The starting design is a 112-residue nanobody that sits against a largely helical surface of an AraC-type DNA-binding protein from Fodinibius, using all three CDRs and part of its framework. All structures and binding effects described here are computed, not measured.

The target sequence, possibly a single domain, is: MNKQRQLASIGEALSILQDEVCHIITVQYWAQAVGYECSKKFSNVFRNEFGKRPQPVLISFRTRKAIALVRKSNLSNYEIAQKLKLRNEKGLYQFVKEQTGHSPTAIQNMVASDYQRLQKRLCNKISE

The starting nanobody is: EVQLVESGGGLVQAGGSLRLSCVASGITSLSPLTAWYRQPPGNERDWVATIWDDGLSYADSVKGRFTVSRDNAKNTLYLQMNSLEPEDTATYYCWDFEFDIWGQGTLVTVSS

Here is the predicted structure of the unmutated complex.
């Protein structure tokens, strides 16, 4: 769900992403949601303020949302894919498998300690 | 069951200082990414600061006055607030990005 916004400071980028993680699927959408017309300028300012590239941050937030929905929701994989604006159930499988090394089913069945470790690993990917 | 509990709020005069704490339980170590937010009475929640694995970021309105830190041995995040102004009056929340959970909040009231 994309809302028109006044130009926000770059510091609001993380809260905007958290609030709209299902709708902000690209760095271009993220830049627009924060109020930047140019994604290159957004990325430069983001990096200067946070010391991070926006793409890995975006992917980590989307991955974390995906695995949370797989593990904790009553939604089908089709419904999760629709919520995350992925093409279909296969798209969800490919996304989750690529980003985590695990299938959605494996994540659903993971013991809690392994799931917590996966979540921490996703955060560490942001530093790359 | 991961839980975050904020504490340290209270009434303070303008120009004063407070240190907020956020204690995490149900995890073996703090997440590398955490944040502080605040919600002024009757207003939207605002970002305050983010703790990254390798750095810190602050909202412009608090730079130079607020400092975030953490103590990994205690699974505790801190927000040191100095030179407080009435505009800093809000309920302060910590948030853990890795587990997608919020604390209950602690109220800070800054009087003139």
């Amino acid at each position: 769900m994309n809302k028109q916004r006044q130009l926000a400071s770059i510091g609001e980028a993380l809260s905007i992403l958290q609030d709209e993680v299902c709708h902000i699927i690209t760095v271009q959408y993220w830049a627009q949601a924060v109020g930047y017309e140019c994604s290159k300028k957004f990325s430069n300012v983001f990096r200067n303020e946070f010391g991070k590239r926006p793409q890995p941050v975006l992917i980590s937030f989307r991955t974390r949302k995906a695995i949370a929905l797989v593990r904790k929701s009553n939604l089908s994989n089709y419904e999760i894919a629709q919520k995350l604006k992925l093409r279909n159930e296969k798209g969800l499988y490919q996304f989750v498998k690529e980003q985590t090394g695990h299938s959605p089913t494996a994540i659903q069945n993971m013991v809690a300690s392994d799931y917590q470790r996966l979540q921490k690993r996703l955060c560490n990917k942001i530093s790359e | 069951e991961v839980q975050l509990v904020e504490s340290g709020g209270g009434l303070v005069q303008a120009g004063g200082s407070l240190r907020l704490s956020c204690v995490a339980s149900g995890i073996t170590s703090l997440s590398p990414l955490t944040a502080w937010y605040r919600q002024p009475p009757g207003n939207e929640r605002d970002w305050v600061a983010t703790i990254w694995d390798d750095g810190l970021s602050y909202a412009d309105s608090v730079k130079g006055r607020f400092t975030v830190s953490r103590d990994n041995a205690k699974n505790t995040l801190y927000l040191q607030m100095n030179s407080l102004e009435p505009e800093d009056t809000a309920t302060y929340y910590c948030w853990d990005f890795e587990f997608d959970i919020w604390g209950q909040g602690t109220l800070v009231t800054v009087s003139s």

Numbering runs sequentially along each chain, without an antibody scheme. CDR1 lies by target Lys120 and Cys123, CDR2 covers target Leu14, Phe50, Lys52 and Ile126, and CDR3 reaches target Gln18, Phe61, Arg64 and Gln119. Each variant changes the template, the best binder so far, and is judged against it.

The first variant combines Thr50→Pro, Ser57→Ala and Trp95→Thr, at residues touching target Leu14, Phe50 and Gln18, respectively. The binder ends up with far worse predicted binding and cannot be placed reliably. Proline may distort the strand entering CDR2, though the changes cannot be judged separately.

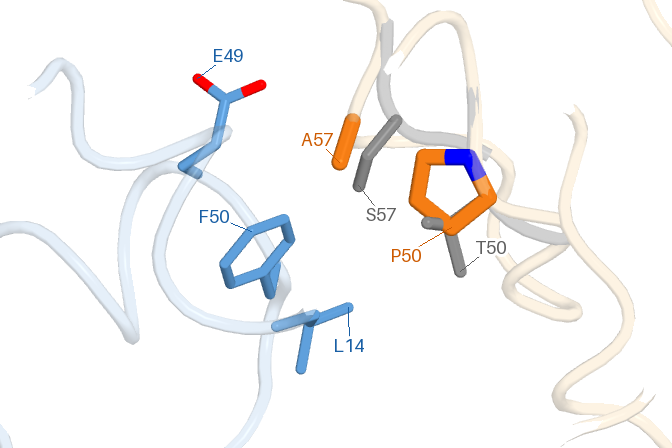
Ser57→Ala and Thr50→Pro are overlaid on the template's pose, with old side chains gray, new ones orange and target Leu14, Glu49 and Phe50 blue. Here and below, any dashes link polar atoms that lie close in one sampled model; the description keeps to bonds found in a majority of the models.

Leu30→Tyr and Leu33→Ile alter CDR1 residues that graze target Lys120 and target Cys123 and Ile126, respectively, while Asp54→Tyr replaces a salt-bridge partner of target Lys52. The computed consequence for complex formation is a large loss. No dependable pose emerges, so lost charge pairing and added bulk are only possible causes.

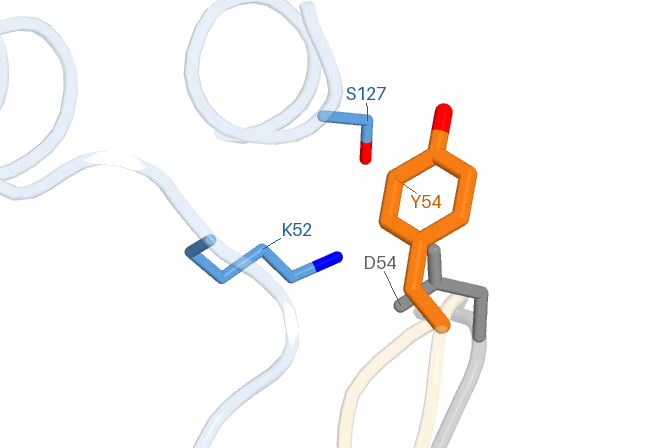
Asp54→Tyr is overlaid on the template's pose beside target Lys52 and Ser127.

Asp54→Tyr next accompanies Ser57→Thr and Asp100→Glu, where the old residues pair with target Lys52, touch Phe50 and hydrogen-bond to Gln18, respectively. This variant is predicted to leave the nanobody less able to bind. Its placement is uncertain, and although suspicion falls on the recurring Tyr54, that change is not isolated.

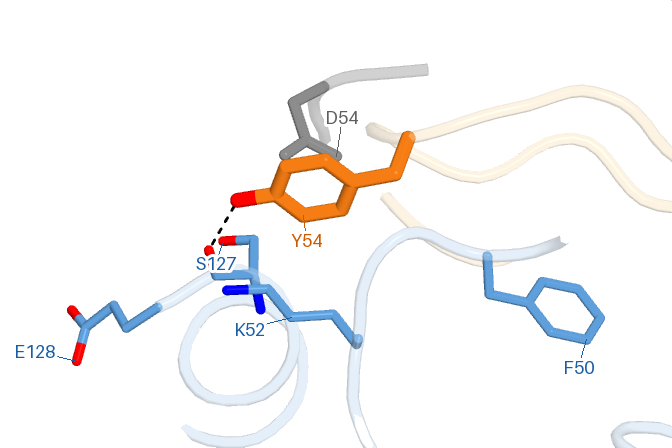
Asp54→Tyr is shown with target Phe50, Lys52, Ser127 and Glu128.

Trp52→Met replaces a CDR2 ring lying against target Leu14, Phe50, Lys52 and Ile126, and Phe97→Gly a CDR3 ring against target Phe61 and Arg64. The changes seem to hurt modelled binding. No convincing complex results, plausibly because both give up broad nonpolar surfaces.

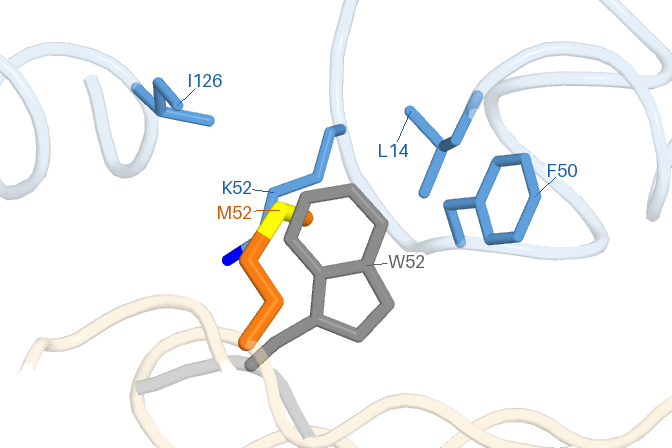
Trp52→Met is overlaid on the template's pose among target Leu14, Phe50, Lys52 and Ile126.

Within CDR1, Gly26→Val changes a residue with no lasting target contact, while Leu30→Ala and Leu33→Ile change the leucines skimming target Lys120, Cys123 and Ile126. The prediction is a worse binder. Without a trustworthy pose, contacts cannot explain this, although these residues may help shape the loop.

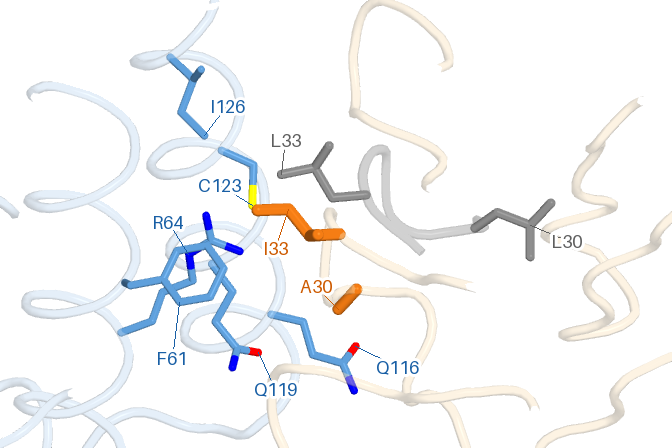
Leu33→Ile and Leu30→Ala appear with target residues including Phe61, Arg64, Cys123 and Ile126.

Leu33→Trp enlarges the residue near target Cys123 and Ile126, and Asp54→Asn neutralizes the partner of target Lys52. The nanobody is predicted to end up binding about as well as before, and the starting design remains the template. In a shifted pose, Trp33 rests against target Leu14, Lys52, Val57 and Ile126, while Asn54 makes no persistent contact. New packing may offset the missing salt bridge, or that bridge may matter little.

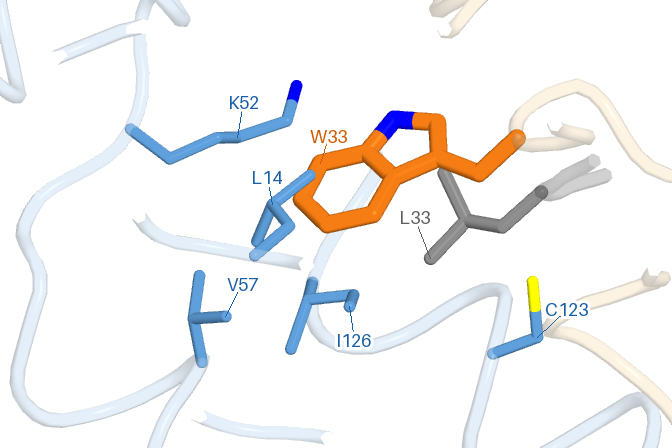
Leu33→Trp is shown among target Leu14, Lys52, Val57, Cys123 and Ile126.

Leu30→Lys, at the slight contact with target Lys120, is paired with Phe97→Leu, at the ring against target Phe61 and Arg64. The expected effect on complex formation is a loss. The pose is unresolved, but leucine may cover this patch less well than a ring, and Lys30 may be repelled by target Lys120.

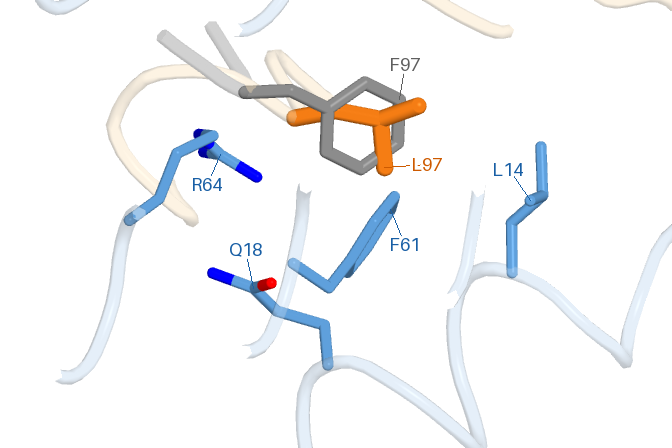
Phe97→Leu appears with target Leu14, Gln18, Phe61 and Arg64.

Trp52→Phe alters the ring in the target's Leu14 and Phe50 patch, Ser57→Asn a neighbour of target Phe50, and Glu98→Tyr a residue that touches target Gln119 and hydrogen-bonds to it through its own backbone. The variant is predicted to be far better able to bind and becomes the template. The pose shifts, with Phe52 keeping the tryptophan's partners. Asn57 adds contact with target Gly11 and a hydrogen bond to Glu49, while Tyr98 lies along target Lys120, Cys123 and Asn124, hydrogen-bonding to the last. Added packing and polar bonds in both loops probably contribute, but no change can be credited alone.

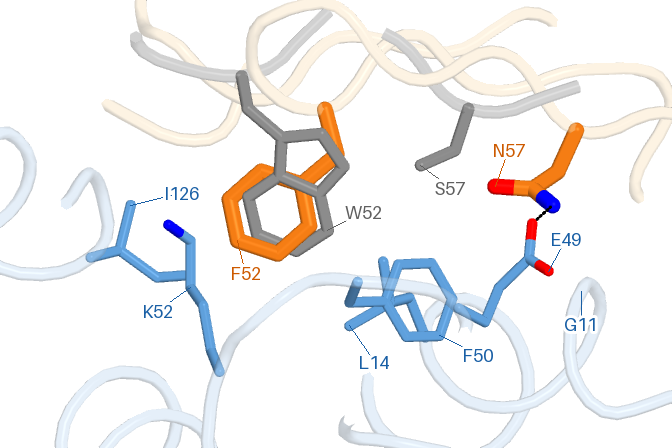
Trp52→Phe and Ser57→Asn are shown with target Gly11, Leu14, Glu49, Phe50, Lys52 and Ile126.

On this template, Pro32→Glu changes a residue against target Ile126 and Ser127, Phe52→Gly the ring by target Leu14 and Phe50, and Trp95→Tyr the ring on target Gln18. Together they seem to hurt computed binding greatly. The binder finds no reliable position, perhaps because glycine vacates a hydrophobic patch while glutamate brings charge to its edge.

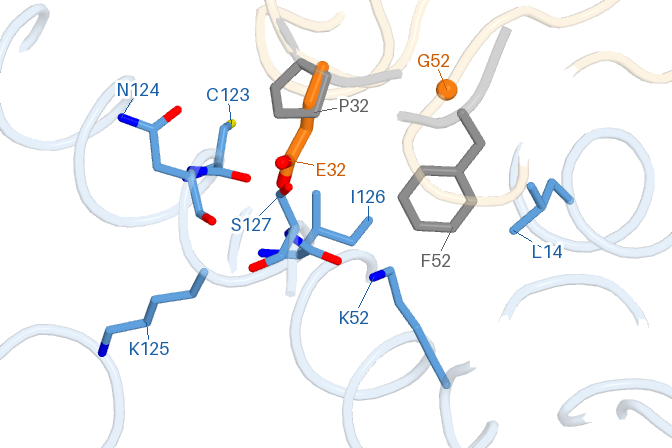
Phe52→Gly and Pro32→Glu are overlaid on the template's pose near target Leu14, Lys52, Ile126 and Ser127.

Ser29→Trp replaces a residue brushing target Lys120, and Phe97→Gln a ring now touching target Ser60, Phe61, Arg64, Cys123 and Ile126. The modelled result is a far worse binder. Trp29 gains packing against target Lys120 and Cys123, but Gln97 keeps only the Phe61 contact and its backbone hydrogen bond to Arg64. A flexible amide probably cannot span this surface as a ring does.

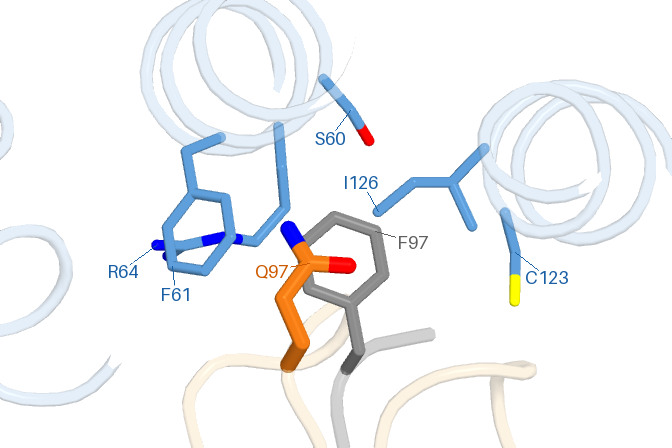
Phe97→Gln is shown among target Ser60, Phe61, Arg64, Cys123 and Ile126.

Phe52→Ile and Tyr98→Lys replace the rings at the target's Leu14 patch and along its Lys120, Cys123 and Asn124. Predicted binding ends up far worse. Ile52 misses target Leu14, and Lys98 touches target Gln119 and Cys123 without bonding to Asn124. Isoleucine seems too short, and lysine may be unwelcome near target Lys120.

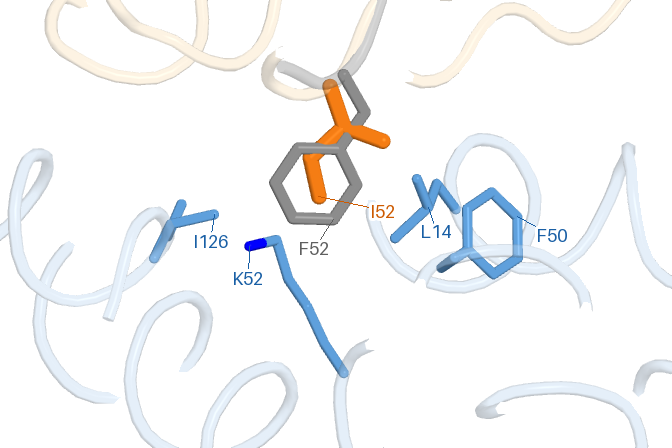
Phe52→Ile appears with target Leu14, Phe50, Lys52 and Ile126.

Gly55→Arg adds a side chain at a CDR2 position without stable contacts, and Phe97→Tyr adds a hydroxyl to the ring between target Phe61 and Ile126. The predicted consequence for complex formation is a gain, and both changes enter the template. Arg55 lies over target Glu49 and Phe50 and hydrogen-bonds to the backbone of Asn48 and Glu49. Tyr97 largely preserves the ring's packing while hydrogen-bonding to target Ser60 and to the backbone of Ser60 and Phe61. Either set of new bonds, or both, could account for the gain.

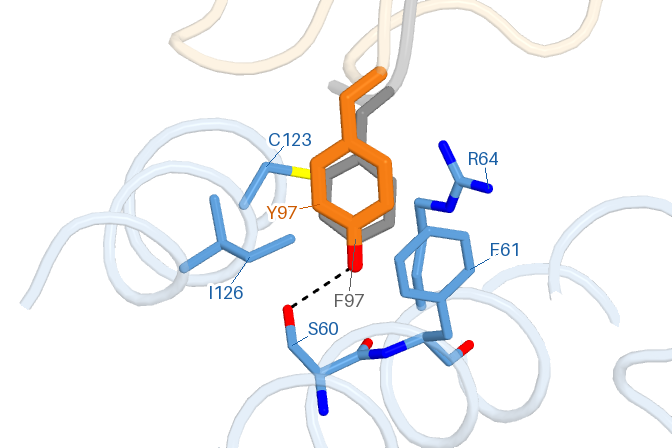
Phe97→Tyr is shown among target Ser60, Phe61, Arg64, Cys123 and Ile126.

Phe52→Leu, Asp53→Thr and Tyr97→Trp come next. In the template, Phe52 touches target Val57 as well as its earlier partners, Asp53 forms a salt bridge with target Lys52 and a hydrogen bond with Ser127, and Tyr97 bonds to target Ser60 and Phe61. The variant is expected to be less able to bind. Leu52 loses target Val57 and Ile126, Thr53 merely touches Ser127, and Trp97 keeps the packing without the tyrosine's bonds to Ser60 and Phe61. Both reduced reach and lost polar bonds may contribute.

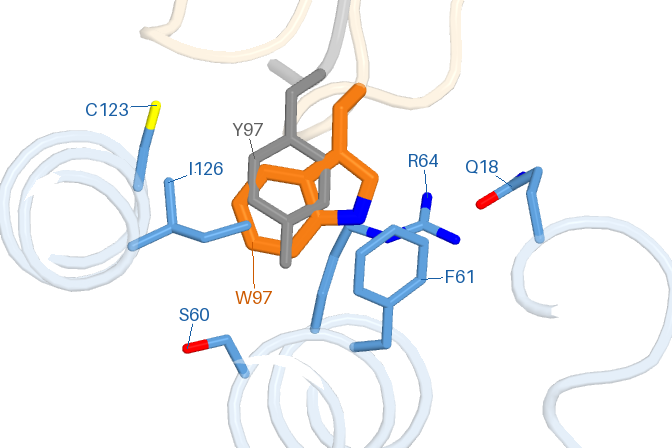
Tyr97→Trp appears with target Gln18, Ser60, Phe61, Arg64, Cys123 and Ile126.

Leu33→His changes a residue now resting on target Phe61, Arg55→Lys the partner of the target's Asn48 and Glu49 backbone, and Leu56→Phe a residue grazing target Glu49. The prediction is a much worse binder. His33 hydrogen-bonds to target Ser127 instead, Lys55 retains only Phe50, and Phe56 stays peripheral. Binder Pro32 and Phe52 also lose target Ile126. Positive charge alone apparently does not reproduce arginine's hydrogen bonding, though disturbed CDR1 packing may matter as much.

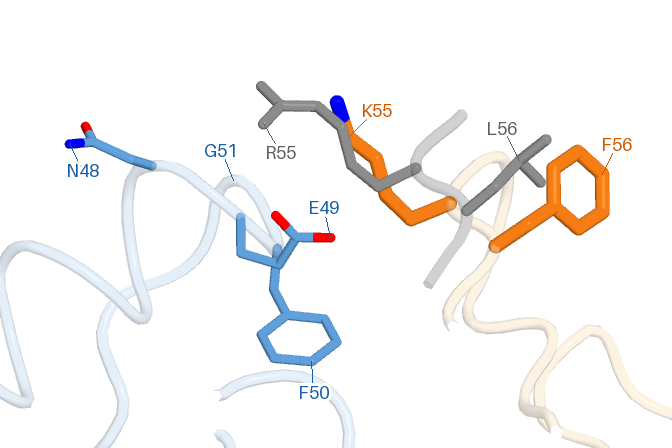
Arg55→Lys and Leu56→Phe are shown beside target Asn48, Glu49, Phe50 and Gly51.

Ser29→Lys, Leu33→Val and Phe52→Tyr alter residues that respectively skim target Lys120, touch Phe61 and occupy the Leu14 patch. The changes seem to hurt predicted binding. Lys29 only brushes target Asn124, Val33 meets Ile126, and Tyr52 keeps its packing and bonds to the Ile126 backbone. Elsewhere, binder Tyr97 loses a hydrogen bond to target Ser60 and its contact with Cys123, which may outweigh the new bond.

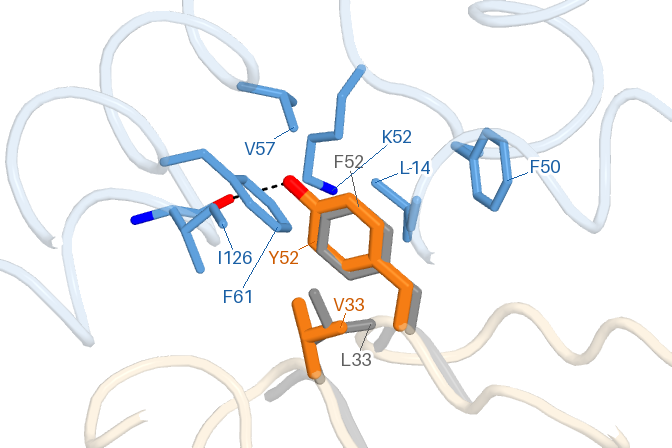
Phe52→Tyr and Leu33→Val appear with target Leu14, Phe50, Lys52, Val57, Phe61 and Ile126.

Phe52→Trp restores the original ring at the target's Leu14 patch, while Arg55→Gln and Tyr98→His replace the residues bonded to the target's Asn48 and Glu49 backbone and to its Asn124. The nanobody ends up with worse computed binding. Trp52 adds contact with target Phe46 and a bond to the Ile126 backbone, but Gln55 scarcely reaches the target and His98 keeps only Cys123. Binder Asp46 also approaches the like-charged target Glu12. These costs probably exceed anything the larger ring offers.

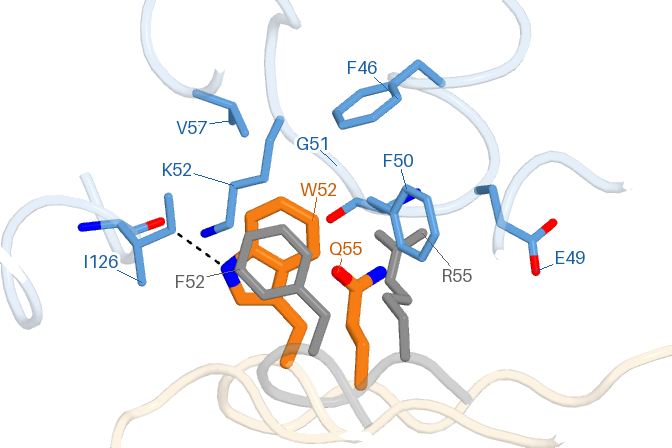
Phe52→Trp and Arg55→Gln are shown with target residues including Phe46, Glu49, Phe50 and Ile126.

The best design overall carries Trp52→Phe, Gly55→Arg, Ser57→Asn, Phe97→Tyr and Glu98→Tyr, and is predicted to bind far better than the start, through a confidently modelled interface.

Its sequence is: EVQLVESGGGLVQAGGSLRLSCVASGITSLSPLTAWYRQPPGNERDWVATIFDDRLNYADSVKGRFTVSRDNAKNTLYLQMNSLEPEDTATYYCWDYYFDIWGQGTLVTVSS

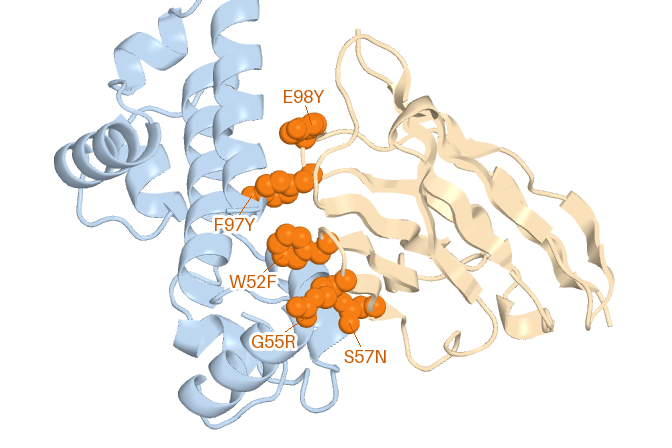
The final complex is shown with the target pale blue, the binder pale orange and the side chains that differ from the start as orange spheres.

The predictions favor an interface carried by aromatic rings at binder positions 52, 97 and 98, although each preference is inferred from changes made in groups. Phenylalanine at 52 suits the patch formed by target Leu14, Phe50, Val57 and Ile126. Tyrosine at 97 spans target Phe61, Arg64, Cys123 and Ile126 while bonding to Ser60, and tyrosine at 98 covers target Lys120 and Cys123 while bonding to Asn124. Around these rings, the favored polar residues are Asp53 for target Lys52 and Ser127, Arg55 for the target backbone at Asn48 and Glu49, and Asn57 for target Glu49. Binder Pro32, Leu33, Tyr37, Trp47 and Trp95 supply the remaining packing.

The predictions disfavor variants that remove the ring at 52 or 97, put lysine or histidine at 98, exchange Arg55 for lysine or glutamine, or place tyrosine at 54. They also suggest that a larger ring or an extra hydrogen bond is of little value when established contacts elsewhere are lost along the way.